# Editing a minibinder against a bacterial nucleotide-binding domain

The target is a bacterial protein containing a CobQ/CobB/MinD/ParA nucleotide binding domain. The site is mostly helical, and a 70-residue minibinder meets it with a four-stranded sheet and an acidic loop.

Target sequence: MNKDVLFYNDLGRQGKSTLAYNFYDFQRQKNIIGKYVTNDIVNISFPIKNLVGEKNIISITAGEEVSIDTDDFNIFDFGGYLDNRVVSVTKHVKYIVMPISYASNSELKITAKTIKGLIKYNPNIVVVFNKTKKTKINRGMEMLNLLFEAHDIDTKNIKIFVVNESEYMTRLSDLEQSIFDVANASKGDKAQLNKNVIPQLTNIYNYLTI

Starting binder: LNLTLYELLSYTVTFFKNDDDDDDDNDDQYIIRAYLRDEDGKITLFAFVIKIDKDDDDDVDVEVYPLSTN

Structure prediction before any mutation:
């Protein structure tokens, strides 16, 4: 069974790479080792290099063909506009994870348009409200559902999750840690993370492994 | 869209008050879903997304989305 996952949005600053490398580490802690494939080599941070290991990182430059090894667990961390490489990976993977940092309706409009372009290749789309104020979640969901209806998007296989805002999550790159390495966090940070973000991410990542 | 050419059959309103003083989307937002019948009897569901500037009630933005036809 294909177990590969694509993390994608053509918008920046949606927390895509953070979700992706934490999923890599989620699997690594279960002794599942695979490849981290990215087209955004400039933004490969120290946590990704440290957690994944350089031998397990595959960086793809523009125009380069993507080779998929179905015997490995592969995470694709792709950004930028939809092109043939994204389409090829989309057809291959089991799930496409699309994080949204909802600040305005513009983010939702772009995301819905992107989903319209991808869903004909792969209906298994996972939307994650990320870096979004709790008071805006219901508004964001209602507006996104409206946009799905407006684009005539069949949503039966689309799953929507929420991850709470967390200052600790924004510091992970500086800490060279995944969210699952909270052993070095303060007692207060551990308590808060175990209350919301960790179970939220665990729920998402368990869904992605089905 | 010329609404004088349509018969309003039914509608719902959802209101989202924006209490957040941050600098992003500061507007209150209404979503009105309305079934409208045209002169030919064709029924279309429209969504009207109405944003009202929190600081200026005269600054109103309306977006219209046809959602379905009958």
């Amino acid at each position: 069974m294909n177990k590969d996952v694509l993390f994608y949005n053509d918008l920046g600053r949606q927390g895509k790479s953070t979700l992706a490398y934490n999923f890599y580490d989620f699997q690594r802690q279960k002794n599942i080792i695979g490849k981290y494939v990215t087209n955004d080599i400039v933004n490969i941070s120290f946590p990704i290099k440290n957690l994944v290991g350089e031998k397990n990182i595959i960086s793809i430059t523009a125009g380069e063909e993507v080779s998929i090894d179905t015997d490995d667990f592969n995470i694709f961390d792709f950004g930028g506009y939809l092109d043939n490489r994204v389409v090829s990976v989309t057809k291959h993977v089991k799930y496409i994870v699309m994080p949204i940092s909802y600040a305005s309706n513009s983010e939702l409009k772009i995301t819905a348009k992107t989903i319209k372009g991808l869903i004909k290749y792969n209906p298994n789309i996972v939307v994650v409200f990320n870096k979004t104020k709790k008071t805006k979640i219901n508004r964001g969901m209602e507006m996104l559902n409206l946009l799905f209806e407006a684009h005539d998007i069949d949503t039966k296989n689309i799953k929507i999750f929420v991850v709470n805002e967390s200052e600790y999550m924004t510091r992970l790159s500086d800490l060279e840690q995944s969210i699952f390495d909270v052993a070095n966090a303060s007692k207060g940070d551990k308590a808060q993370l175990n209350k919301n973000v960790i179970p939220q991410l665990t729920n998402i990542y368990n869904y992605l492994t089905i | 869209l010329n609404l004088t050419l349509y018969e309003l059959l039914s509608y719902t309103v959802t209101f989202f008050k924006n209490d957040d003083d941050d600098d992003d989307d500061n507007d209150d937002q209404y979503i009105i879903r309305a079934y409208l019948r045209d002169e030919d009897g064709k029924i279309t569901l429209f969504a009207f997304v109405i944003k009202i500037d929190k600081d200026d009630d005269d600054d109103v933005d309306v977006e219209v989305y046809p959602l379905s036809t009958n």

On the target, M143, L146, L147 and A150 form a nonpolar patch, flanked by positive K109, K133, K136 and R139 and negative E142 and E149. Below, residues numbered above 100 belong to the target, and all others to the binder.

Every structure and binding change here comes from computer prediction, with no laboratory measurement. Each candidate is compared with the parent sequence, the best design up to that point.

## The sheet face and its borders

With E39→D, V49→N, K51→T and P66→R in place, the binder is predicted to bind worse, and the edits are dropped. V49 rests against target M143 in the parent, while K51 and P66 only graze the target and E39 makes no lasting contact. The candidate cannot be placed reliably. A polar asparagine facing methionine is a plausible cause, though it is not tested alone.

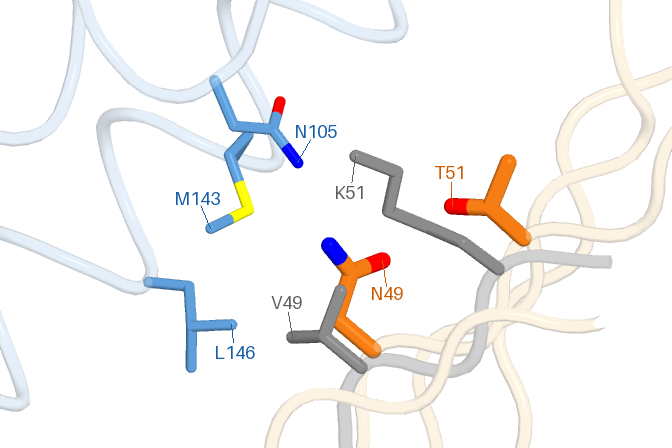
V49→N and K51→T with target N105, M143 and L146, showing old side chains in gray, new ones in orange and target residues in blue. The close-ups each come from a single predicted structure, whose polar contacts are dashed; the discussion ignores those that don't recur across predictions.

The D20→Y, D27→W, Q29→W variant is predicted to bind about as well, so the parent stays. W29 lies against target N105, R139 and M143, and D22 gains a salt bridge to K136. However, the D20–K133 salt bridge, the hydrogen bonds from positions 27 and 29, and the I31–L146 contact disappear. Gains and losses may cancel.

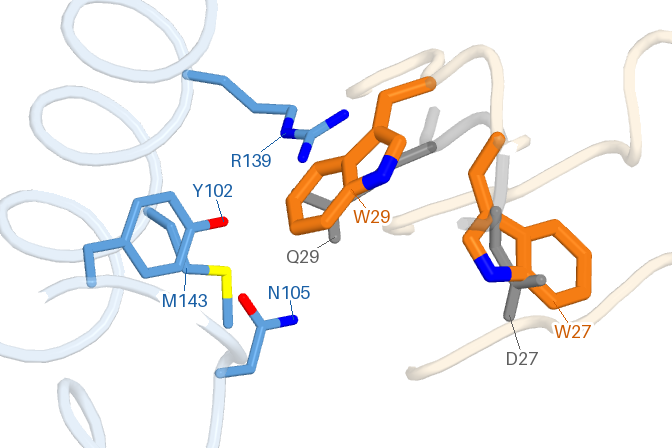
Q29→W and D27→W with target Y102, N105, R139 and M143.

Consider I52→V with P66→F, which together improve predicted binding and are carried forward. Position 52 stays clear of the target, and F66 only brushes A150, as proline did. D23 newly touches target K136, but the contacts explain little. Proline lacks the backbone NH used to pair strands, so replacing it might steady strand 4.

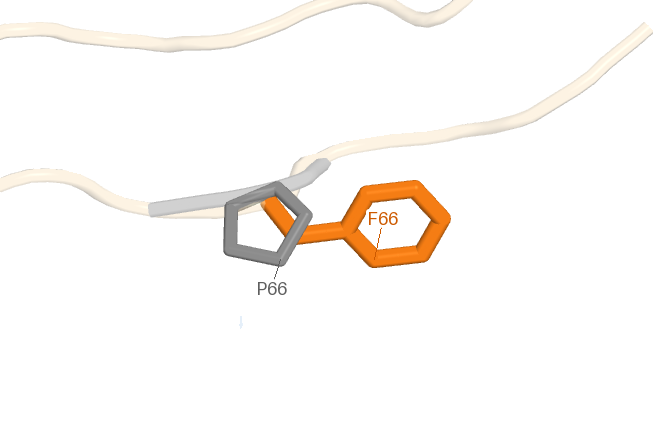
P66→F, with no target residue close enough to draw.

The computed outcome of Q29→M is an improvement, and it joins the parent sequence. Glutamine on strand 2 hydrogen-bonds to target N105 and R139. Methionine gives up those bonds, stays against R139 and reaches M143. Since this edit comes alone, it suggests that a flexible nonpolar chain between arginine's hydrocarbon stem and methionine is worth more than the polar contacts it replaces.

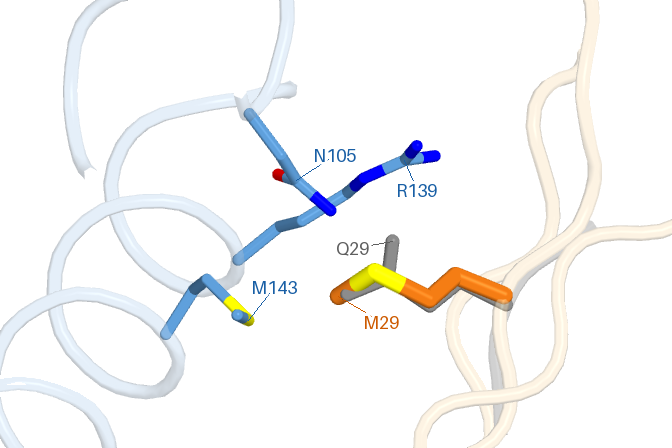
Q29→M with target N105, R139 and M143.

Think of N2→K, M29→F and L67→F as a large downgrade to predicted binding; none is kept. N2 lies away from the interface, but M29 covers target R139 and M143, and L67 fits against L146, E149 and A150. No dependable pose emerges. Either rigid ring could fit poorly, although position 29 has already accommodated tryptophan in another combination.

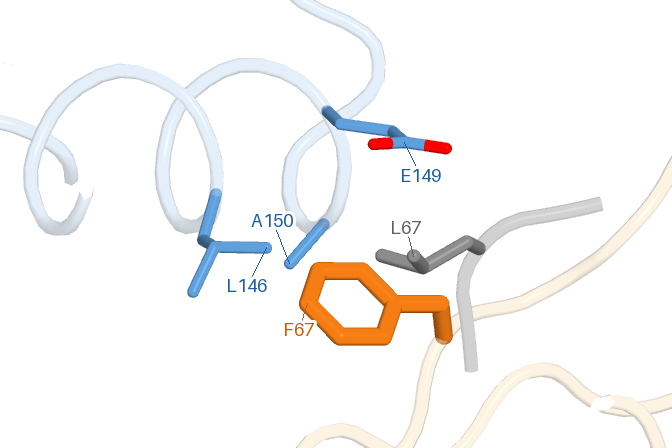
L67→F with target L146, E149 and A150.

Consider M29→H, R33→N and Y65→V. Relative to the parent sequence, predicted affinity is sharply lowered, and the candidate is discarded. Its placement is uncertain, so only the old contacts offer clues. Besides changing M29, it removes the arginine that pairs with target E149 and shrinks Y65, which spans M143, L146, L147 and A150. Valine is probably too short to cover that patch, but the blame cannot be divided.

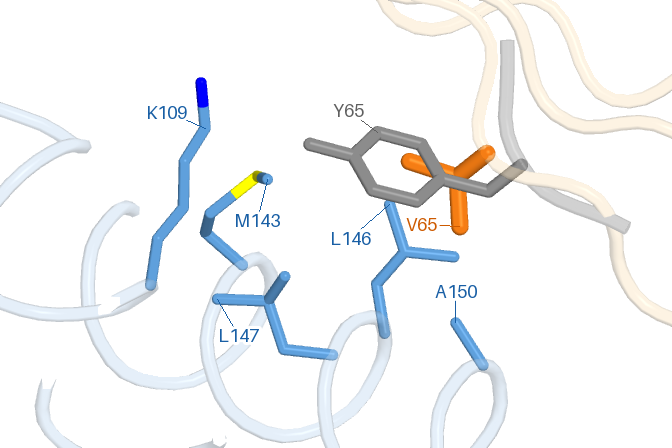
Y65→V, laid onto the earlier design's pose, with target K109, M143, L146, L147 and A150.

## The acidic loop and the area around target R139

With D23→S, D25→A and K51→M in place, the binder is expected to bind the same, and the parent is retained. The loop loses salt bridges from D23 to target K136 and from D25 to K136 and R139, while L67 slips off L146. Meanwhile, neutral M51 replaces a positive charge close to R139. Relief of that repulsion may offset the losses, or these salt bridges may contribute little.

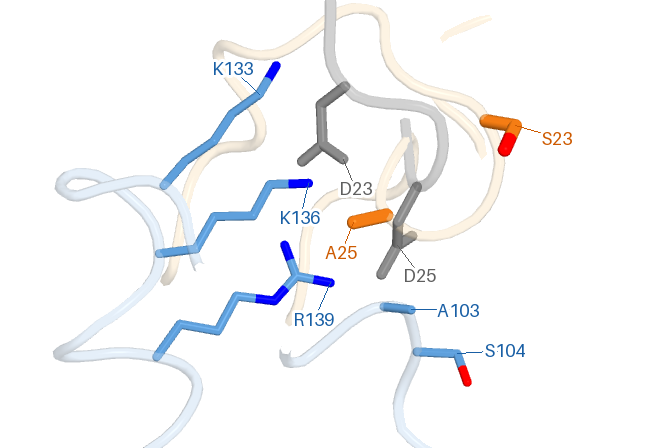
D25→A and D23→S with target A103, S104, K133, K136 and R139.

The F16→T, D20→P, D22→Q variant is predicted to bind far worse and is set aside. F16, on strand 1, lies across target N138, R139 and E142. The smaller threonine hydrogen-bonds to R139 but no longer reaches N138. P20 forfeits the salt bridge to K133, which Q22 touches without supplying a charge. Both the missing ring and the missing charge could matter.

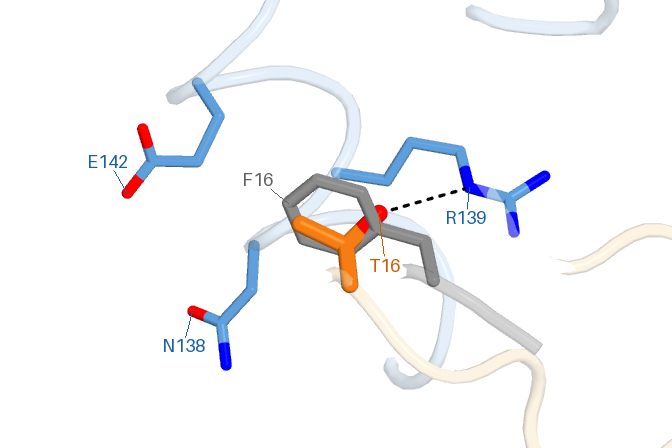
F16→T with target N138, R139 and E142.

Consider K51→L, D57→P and D61→N, which strengthen modelled binding and enter the parent sequence. L51 only skims target N105 and R139, but it ends the like-charge encounter between lysine and R139. Positions 57 and 61 make no sustained contact before or after, and D23 loosens against K136. Less repulsion is a reasonable inference, though no candidate isolates it.

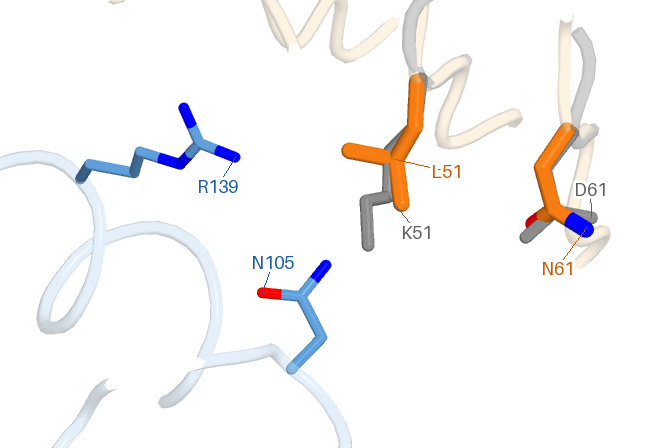
K51→L and D61→N with target N105 and R139.

The outcome of D58→S is no change in predicted binding, so D58 remains. Neither side chain engages the target from this loop, which fits the indifference to losing its charge.

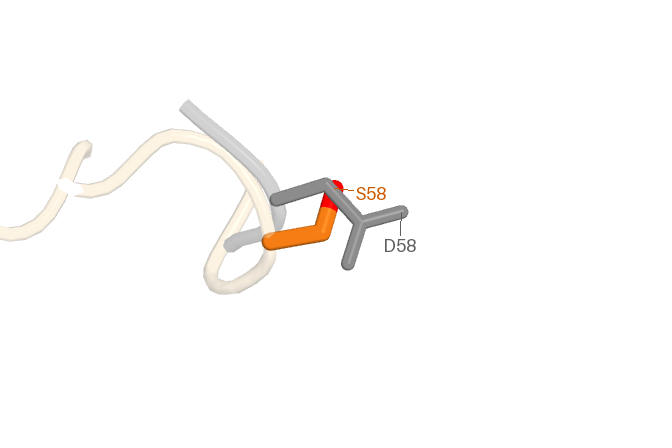
D58→S, with no target residue within drawing range.

## The rim of the nonpolar patch

Think of D27→N, T44→G and S68→R as an upgrade to predicted binding, and all three are kept. N27 preserves the backbone hydrogen bond to target R139, and position 44 stays out of contact. Where serine made no lasting contact, R68 forms a salt bridge with target E149, while R33 lets go of it. Strand 4 may offer a better approach to this glutamate, but the gain belongs to the edits as a set.

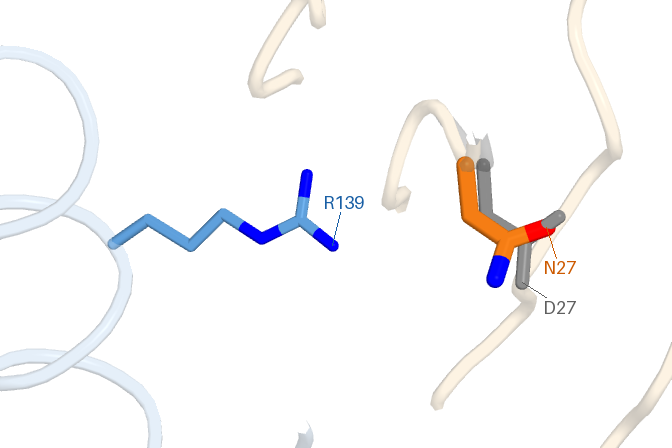
D27→N with target R139.

Consider F16→L and L67→K. Compared with the parent sequence, computed affinity falls steeply, and both are rejected. L16 keeps target R139 and E142 but loses N138. K67 leaves L146 and E149, stays beside A150 and forms a salt bridge with D152. I31 and Y65 also come off L146, while R33 moves onto it and switches its salt bridge from E142 to E149. The new contacts apparently cannot repay the disrupted packing.

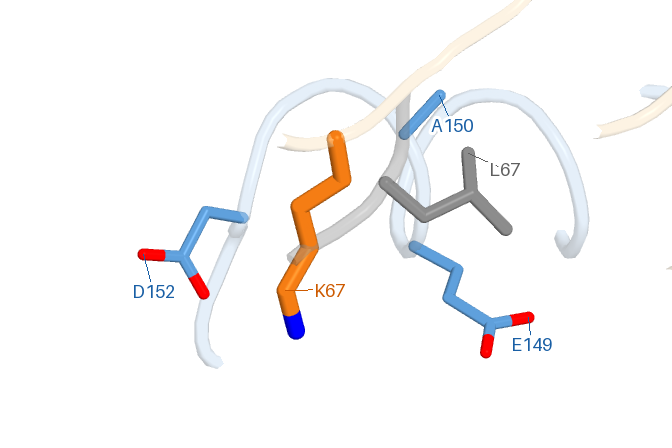
L67→K with target E149, A150 and D152, the old binder laid onto the new pose.

With N2→D, D21→P, D28→H and A47→G in place, the binder is predicted to bind better, and this becomes the parent sequence. Positions 2 and 21 remain out of contact, and position 28 still just grazes target R139. G47 retains only a faint touch of L146, which I31 also leaves, while R33 regains its salt bridge to E149. The sheet may settle differently, but these contacts do not clearly account for the gain.

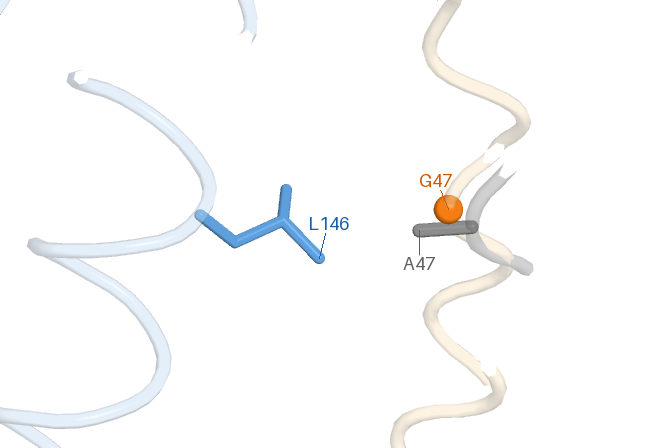
A47→G with target L146.

## Outlying positions and the two ends of the site

The L1→M, K54→R variant is expected to bind about as well and is not adopted. Both edits preserve the side chain's character, and neither position holds a contact with the target before or after.

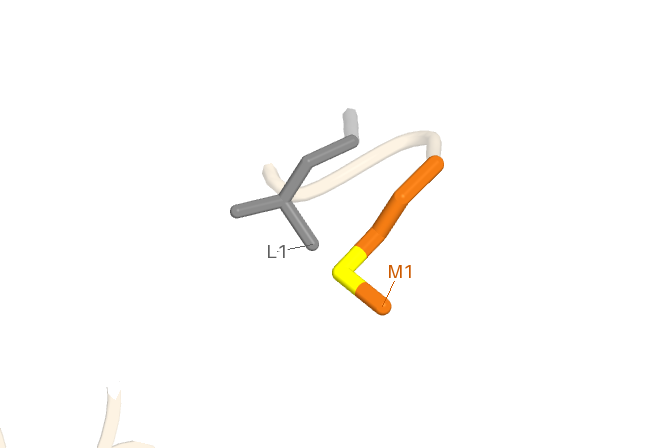
L1→M, with no target residue near enough to show.

Consider N27→S with G44→S, which leave predicted binding alone, so the parent stands. S27 keeps the backbone hydrogen bond to target R139 and adds another hydrogen bond to it, while S44 remains out of contact. An exposed hydrogen bond competes with water, which may be why it brings no evident benefit.

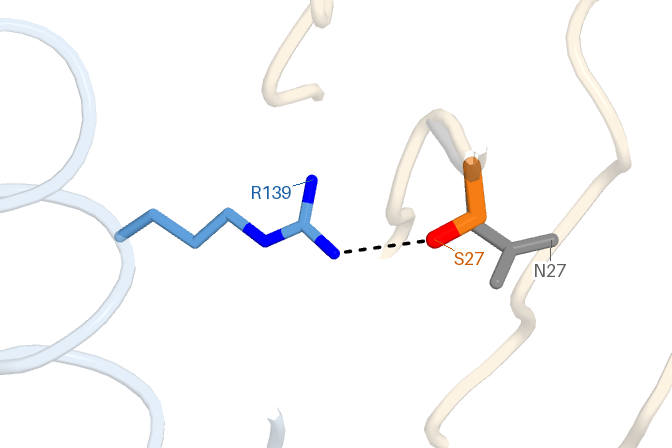
N27→S with target R139.

The predicted outcome of L67→Y is a large loss, and leucine stays. Leucine nestles against target L146, E149 and A150, whereas the tyrosine variant yields no trustworthy pose. This single edit is enough to cause the drop. With the phenylalanine and lysine candidates, it suggests that this spot suits a compact aliphatic side chain.

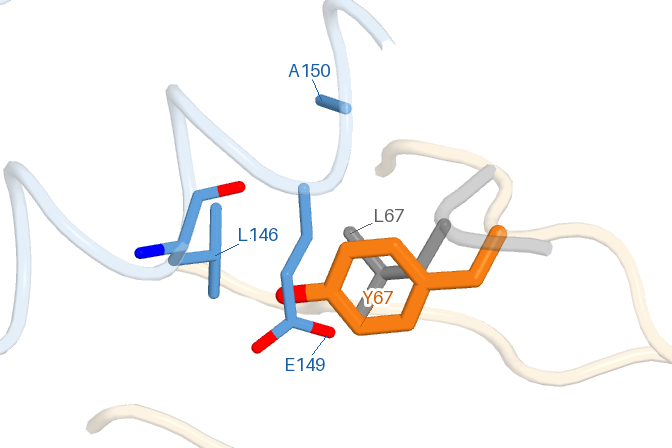
L67→Y, laid onto the earlier design's pose, with target L146, E149 and A150.

Think of F16→M with N18→G as a major downgrade to modelled binding; neither is carried forward. M16 touches target R139 and E142 and makes a backbone hydrogen bond to R139, but loses N138. Position 18 skims R139 either way. D25 loses its salt bridges and V49 leaves L146, although N26 gains a hydrogen bond to R139 and I31 returns to L146. The ring is again a likely loss, though glycine could also loosen the loop.

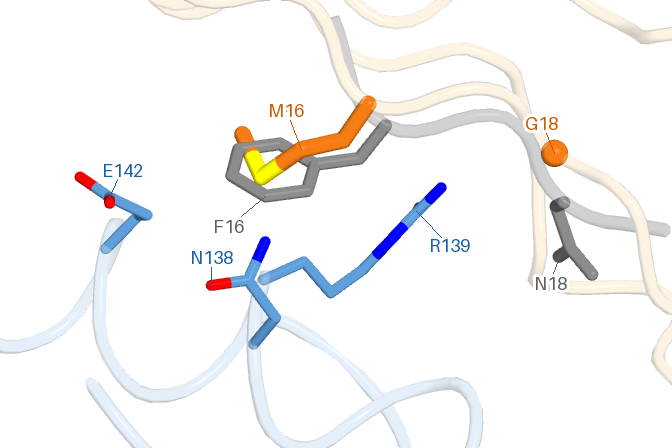
F16→M and N18→G with target N138, R139 and E142.

## What the target wants

The best design is the parent established by N2→D, D21→P, D28→H and A47→G, including all edits kept before it. It has a confidently modelled interface and is predicted to bind far better than the starting binder.

Final binder: LDLTLYELLSYTVTFFKNDDPDDDDNNHMYIIRAYLRDEDGKIGLFGFVILVDKDDPDDVNVEVYFLRTN

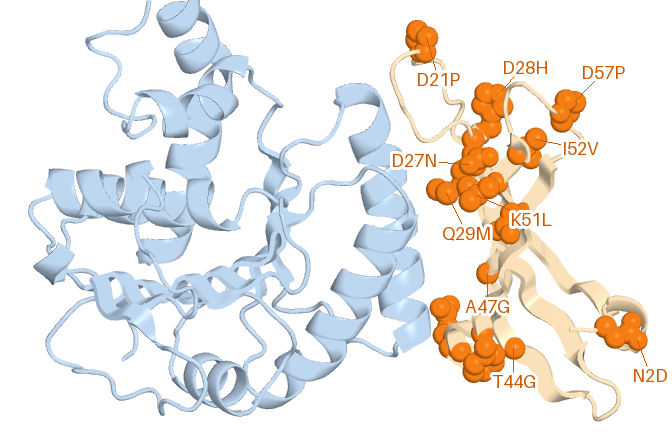
The whole final complex, with the target in pale blue, the binder in pale orange and side chains that differ from the start as orange spheres.

The predictions favor nonpolar cover for the target's M143–A150 patch: V49 against M143 and L146, a broad aromatic Y65 across the patch, and leucine at 67. They favor flexible methionine at 29, between target R139 and M143, and phenylalanine at 16 across N138, R139 and E142. Every candidate replacing F16 fares far worse, although each carries other edits too.

Around this core, the favored design matches charges. D20, D23, D25 and E63 face target K133, K136, R139 and K109, R33 and R68 face E149, and a neutral residue at 51 sits near R139. Position 27 bonds to R139 through the backbone and tolerates several small polar side chains.

The predictions argue against a ring at 67 and, less directly, against a charge at 67, a polar residue at 49, a small one at 65 or a positive one at 51. They give no support to trading core packing for extra hydrogen bonds or salt bridges.